How does an antibody grip a surface where greasy side chains lie right beside positive charges? That was the problem posed by this site, a patchwork of helices and loops on a DNA ligase LigA-related protein from Pseudomonadaceae. Every structure and binding outcome here came from computer prediction, not measurement.

The target sequence: MTVPTMTINGHDIQGMPIRLLFVRYLMASFLYYQLDEASPWSDHEYDAACKRLYDEWGTFEHPHKVFADRDCLTAGSGYQIRYYPKITQSAALRWARGDT

The starting antibody Fv: VH: EVQLVESGGGLVQPGGSLRLSCAASGFTYDYIDMHWVRQAPGKGLEWVAYISTYIDHISYADSVKGRFTISADTSKNTAYLQMNSLRAEDTAVYYCAREYDDLESLTYTWYWGQGTLVTVSS VL: DIQMTQSPSSLSASVGDRVTITCRASQSIRNNLAWYQQKPGKAPKLLIYSASTLQSGVPSRFSGSRSGTDFTLTISSLQPEDFATYYCQQDVYTELTFGQGTKVEIK

Folding the sequences together gives this model.
Amino acid sequence: MTVPTMTINGHDIQGMPIRLLFVRYLMASFLYYQLDEASPWSDHEYDAACKRLYDEWGTFEHPHKVFADRDCLTAGSGYQIRYYPKITQSAALRWARGDT
Amino acid sequence: EVQLVESGGGLVQPGGSLRLSCAASGFTYDYIDMHWVRQAPGKGLEWVAYISTYIDHISYADSVKGRFTISADTSKNTAYLQMNSLRAEDTAVYYCAREYDDLESLTYTWYWGQGTLVTVSS
Amino acid sequence: DIQMTQSPSSLSASVGDRVTITCRASQSIRNNLAWYQQKPGKAPKLLIYSASTLQSGVPSRFSGSRSGTDFTLTISSLQPEDFATYYCQQDVYTELTFGQGTKVEIK
Repeated sequence: MTVPTMTINGHDIQGMPIRLLFVRYLMASFLYYQLDEASPWSDHEYDAACKRLYDEWGTFEHPHKVFADRDCLTAGSGYQIRYYPKITQSAALRWARGDT
Repeated sequence: EVQLVESGGGLVQPGGSLRLSCAASGFTYDYIDMHWVRQAPGKGLEWVAYISTYIDHISYADSVKGRFTISADTSKNTAYLQMNSLRAEDTAVYYCAREYDDLESLTYTWYWGQGTLVTVSS
Repeated sequence: DIQMTQSPSSLSASVGDRVTITCRASQSIRNNLAWYQQKPGKAPKLLIYSASTLQSGVPSRFSGSRSGTDFTLTISSLQPEDFATYYCQQDVYTELTFGQGTKVEIK
């Protein structure tokens, strides 16, 4: 039986499971580059997430990985991402409001 | 074809407990992202709880916090709602629902089960 | 929290009438609004998502529009199968909020 934890710290860039970090990266990129709004991550946190995802890119699978690539991570930005799944967009907006 | 099926509803006295299940089939993702939404007789729709293994998140409506527990078993593609300390105002049809992006057809929708009735009565 | 204020709560109409139902969000939700139809004893059925995109298999007499935080569902020519209760839903994640519902009755 698999039960997600309630204790994931969305600011724990180094301790977060890599698949969840990837999802938060997509959420932050959507807020910042698609909506031109602040995300809950600082620029430092965003850059740290990009670095970790870049270093660990080959170690995980995710169905939404197809919307990004490793090159998006080298500039510390997601401005090259052209499509965000609706679930990612909705989660990002709720995160920006402080709900996740 | 995508399908959600609720089960576990029934008649229970105030203060009692029930466990609801929402079995999902036909989804192509290896994660669970599921809401429970209830509808009291003659009333509107009320969100109850949410679980996602996509973002590793659980949340509850204020009206059920501390009494209801949502959980999931990814290997069975099933979400659960454990309802304790039930009250008369919890009487409702309980639906499970999820949004879904179908990447092959590039379509988006919300899937709903047909619901399971919970009656809390003395 | 985002509140969805739906109106009217009920209306009576004849087959062939143009029907308009509105929802107002208490703050911007952009286009993140869905419309549902529900018949007694059945689960809600999605009609429109993203404010104006018609779900596959839904007749073209249904349409949705947005002006700021005001959203409208229109049925251009009401049919017998359209007598039902309609709900709007904001679908910004994890805290779904529904309008109070609009019951559309014959006569």

Numbering runs sequentially along each chain. Antibody residues are marked heavy or light, and all others belong to the target.

In the first trial, the interaction made by the heavy I58T variant was predicted to lose strength against the running best, then the starting design. This CDR-H2 isoleucine had only grazed Pro4, and the smaller, polar threonine left no reliable pose. So faint a contact did not explain the loss.

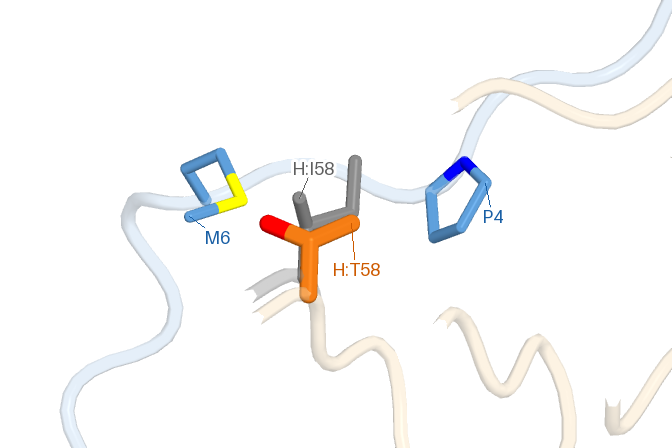
Heavy I58T near Pro4 and Met6, laid onto the earlier pose, with the old side chain gray, the new one orange and target residues blue. Each close-up shows one of several predicted models, with close polar atoms joined by dashes; the text goes by what most predictions agree on, which may be fewer bonds.

With heavy Y29F/Y54F and light S50T, predicted binding went down. Heavy Phe29 still lay against Pro63, while light Thr50 lost a glancing touch on Lys86. In CDR-H2, heavy Phe54 kept the packing on Val23, His62, His64 and Ile87 but lacked the hydroxyl that had hydrogen-bonded to His64 and Thr88. That was the likeliest cost, though it was never tested alone.

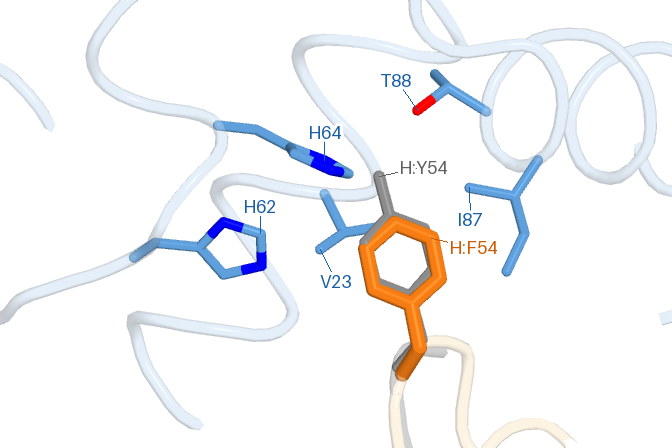
Heavy Y54F among Val23, His62, His64, Ile87 and Thr88.

Carrying heavy D56N and light Q27Y/Y93K, the antibody was predicted to be a far weaker binder, with no dependable pose. Heavy Asp56 had rested on Thr5, Ile8 and Leu20, light Gln27 had brushed Arg97, and light Tyr93 had packed on Ser90 and bonded to Arg94 through its backbone. A lysine near those arginines may have been repelled, but the substitutions could not be separated here.

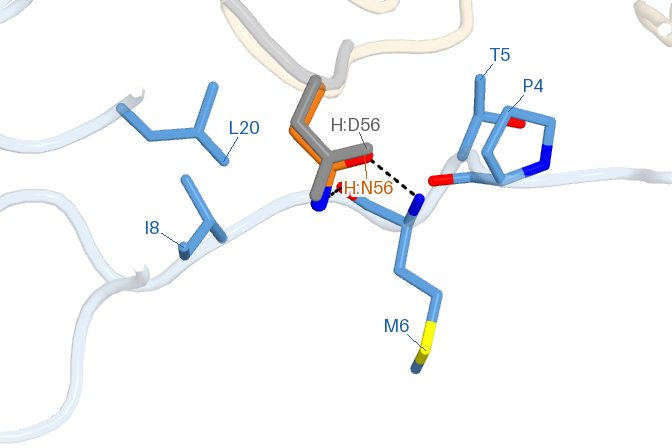
Heavy D56N with Pro4, Thr5, Met6, Ile8 and Leu20.

Benchmarked against the running best, the heavy D56I variant ranked higher for predicted binding. This CDR-H2 position still packed on Ile8 and Leu20, now without a carboxylate. Burying a charge against hydrocarbon is expensive, so removing it plausibly helped. The variant became the running best.

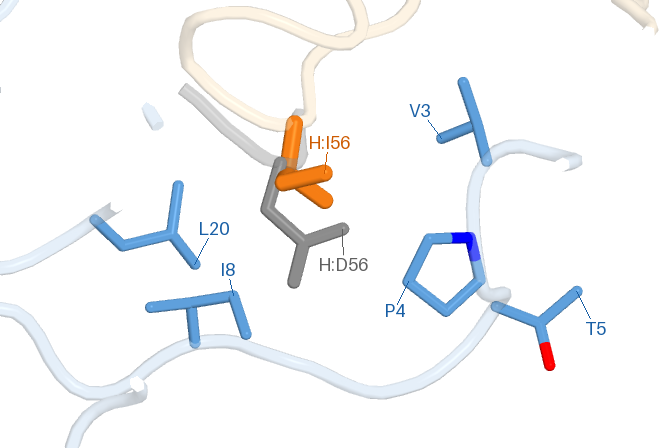
Heavy D56I with Val3, Pro4, Thr5, Ile8 and Leu20.

After heavy I56N, the antibody was expected to bind about as before. Asparagine retained the packing on Ile8 and Leu20 and added a hydrogen bond to the Met6 backbone. Apparently, being uncharged mattered more here than being greasy, which also pointed to the light substitutions as the source of the earlier collapse. The isoleucine stayed.

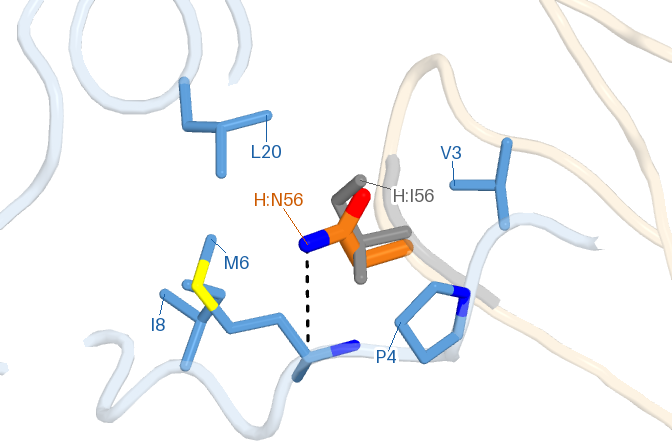
Heavy I56N with Val3, Pro4, Met6, Ile8 and Leu20.

The modelled interaction of the light Y93T variant roughly kept the strength of the running best. The CDR-L3 tyrosine now lay across Leu93, Arg94 and Arg97. Threonine packed only on Arg97, but its backbone bonded to Arg94, and heavy Glu99 gained a salt bridge to that arginine. These polar contacts perhaps made up for the ring. The substitution was not kept.

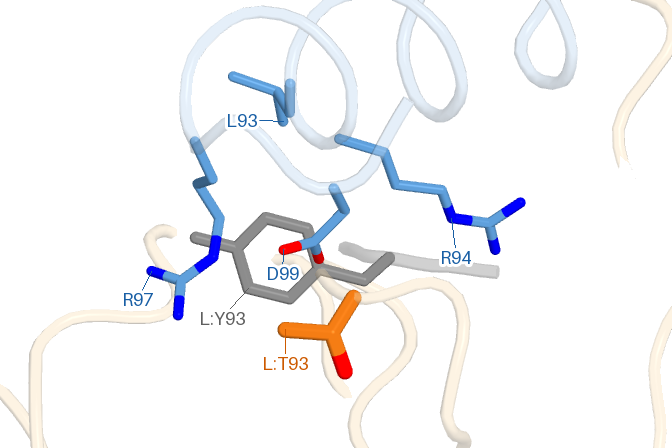
Light Y93T beside Leu93, Arg94, Arg97 and Asp99.

When heavy T53I was made, predicted binding stayed put. This CDR-H2 side chain moved from Val3 to Thr5 as the pose shifted. Heavy Asp33 gained a salt bridge to Arg94 but left Ile87, and heavy Tyr54 left His62. It looked like an even trade, and the threonine remained.

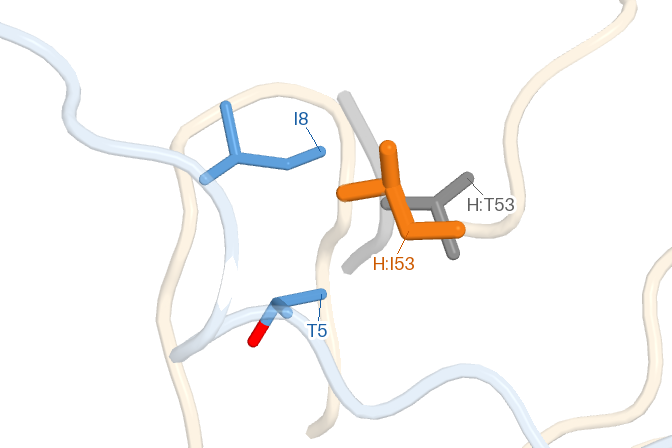
Heavy T53I near Thr5 and Ile8, with the old binder laid onto the new pose.

With heavy Y31P, the antibody was probably a weaker binder than the running best in the model. The CDR-H1 tyrosine had covered Pro63, His64 and Ile87, whereas proline made no lasting contact, and heavy Glu99 also came away from Ile87. Proline presumably lacked the reach, and may have constrained the loop.

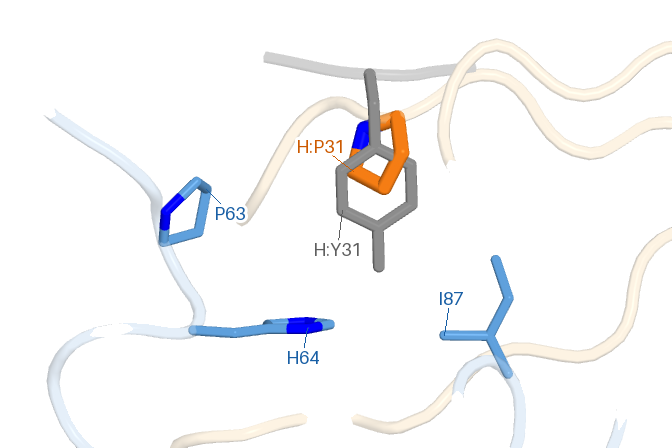
Heavy Y31P facing Pro63, His64 and Ile87.

Set against the running best, the heavy L103F variant ranked lower for computed binding. The CDR-H3 leucine had packed on Phe67, and phenylalanine reached His64 as well. Yet heavy Tyr31 lost Pro63, heavy Tyr54 lost His62 and heavy Glu99 lost Ile87. The bulkier ring seemed to gain its contact at its neighbours' expense.

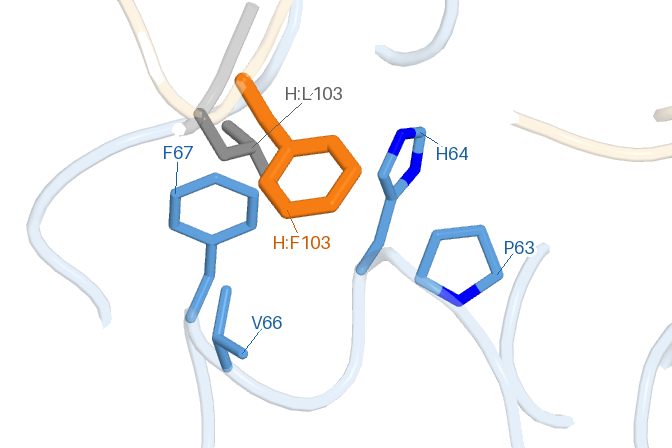
Heavy L103F with Pro63, His64, Val66 and Phe67.

After light V92I, the antibody was predicted to bind tighter. In CDR-L3, valine had scarcely reached Ser90 and Leu93, while isoleucine settled onto Leu93. One extra carbon probably closed a small hydrophobic gap, although heavy Tyr31 let go of Ile87. This became the running best.

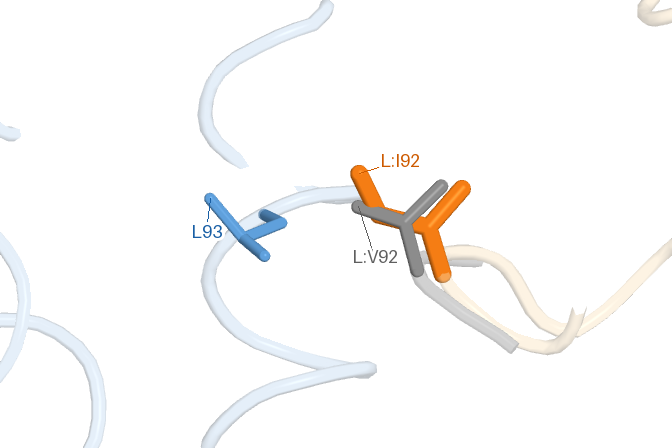
Light V92I against Leu93.

The interaction made by the heavy I58F variant held about the same predicted strength. Isoleucine had by now been packing on Val3, and phenylalanine merely skimmed Thr5, while heavy Tyr31 regained Ile87. Given the threonine result, this position may simply have needed nonpolar bulk. The running best was unchanged.

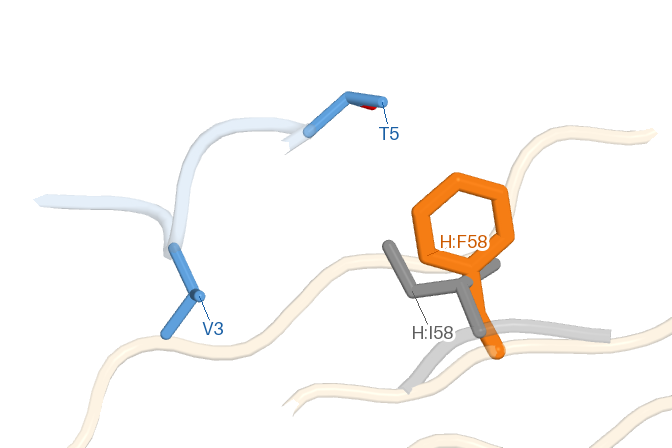
Heavy I58F near Val3 and Thr5.

On making heavy E99L, computed binding went up. The CDR-H3 glutamate had packed on Lys86 without forming a salt bridge, and leucine packed on both Lys86 and Ile87. Heavy Asp101 gained a hydrogen bond to the Ile87 backbone, though light Glu95 lost its salt bridge to Arg94. Hydrocarbon probably suited the lysine's stem and the isoleucine better than an unpaired charge. The leucine was carried forward.

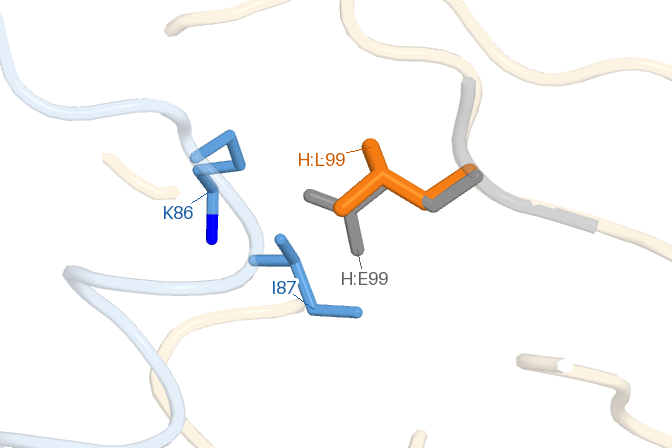
Heavy E99L against Lys86 and Ile87.

Carrying heavy I55F and light R30L/Y93W, the antibody was predicted to be a stronger binder than the running best. Heavy Ile55 had packed only on Ala91, while phenylalanine also reached Arg24 and Met27, with a backbone hydrogen bond to Arg24. Light Leu30 gave up the arginine's salt bridge to Glu37, and light Trp93 covered the same residues as tyrosine. The wider CDR-H2 packing was a plausible cause, but no substitution was isolated. All three were kept.

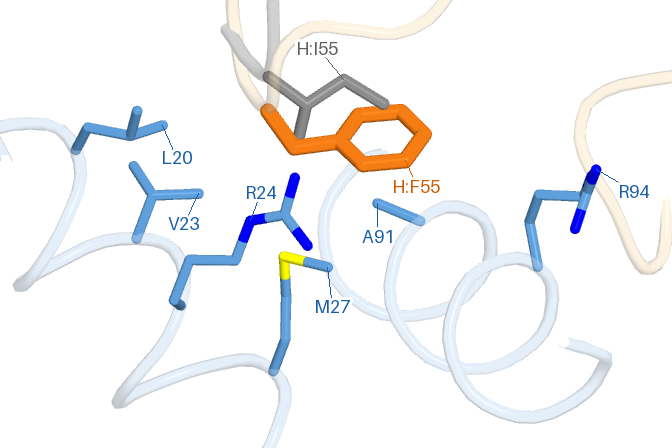
Heavy I55F among Leu20, Val23, Arg24, Met27, Ala91 and Arg94.

Benchmarked against the running best, the variant with heavy L106R/Y108W and light W93Y ranked about equally for predicted binding. In CDR-H3, heavy Arg106 held Tyr83 but lost the leucine's packing on Phe67, and heavy Trp108 lay on Lys86 as tyrosine had. Light Tyr93 kept Leu93 and Arg97 but not Arg94. Opposing effects could have cancelled, and none of these was adopted.

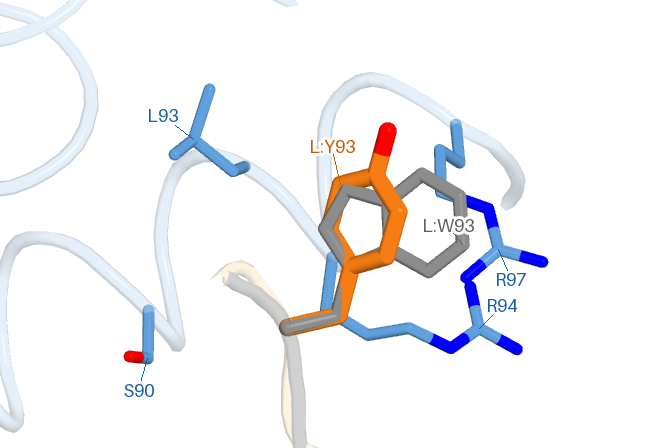
Light W93Y with Ser90, Leu93, Arg94 and Arg97.

After heavy D30Q, the antibody likely bound as before, by prediction. The CDR-H1 aspartate had formed a salt bridge with Arg19, which glutamine hardly touched. That ion pair was apparently worth little, perhaps because water competed for it. The aspartate stayed.

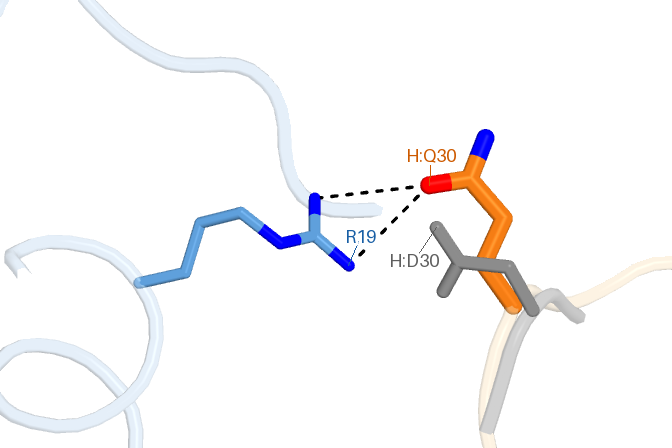
Heavy D30Q beside Arg19.

The best design overall therefore carried heavy I55F/D56I/E99L and light R30L/V92I/Y93W. It ranked far above the start for predicted binding, with a confidently modelled interface.

Its sequence: VH: EVQLVESGGGLVQPGGSLRLSCAASGFTYDYIDMHWVRQAPGKGLEWVAYISTYFIHISYADSVKGRFTISADTSKNTAYLQMNSLRAEDTAVYYCARLYDDLESLTYTWYWGQGTLVTVSS VL: DIQMTQSPSSLSASVGDRVTITCRASQSILNNLAWYQQKPGKAPKLLIYSASTLQSGVPSRFSGSRSGTDFTLTISSLQPEDFATYYCQQDIWTELTFGQGTKVEIK

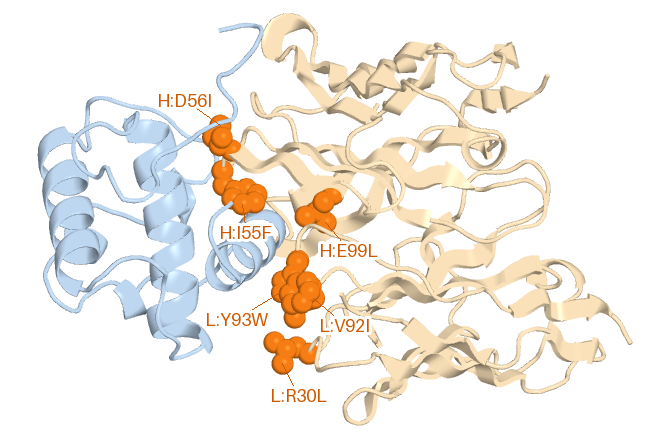
The final complex, with the target pale blue, the binder pale orange and side chains that differ from the start as orange spheres.

So what did this target want? The predictions favored an uncharged residue at heavy 56 against Ile8 and Leu20, leucine at heavy 99 against Lys86 and Ile87, and isoleucine at light 92 against Leu93. They favored keeping tyrosine at heavy 31, leucine at heavy 103 and nonpolar bulk at heavy 58. Less certainly, they favored a hydrogen-bonding tyrosine at heavy 54 and phenylalanine at heavy 55. Around this packing, the final model paired light Asp91 with Lys86, and light Glu95 with Arg94 and Arg97, though neither acid was varied.

The things to avoid were unpaired carboxylates against nonpolar side chains, proline at heavy 31, threonine at heavy 58, phenylalanine at heavy 103 and, possibly, lysine at light 93 beside the target's arginines.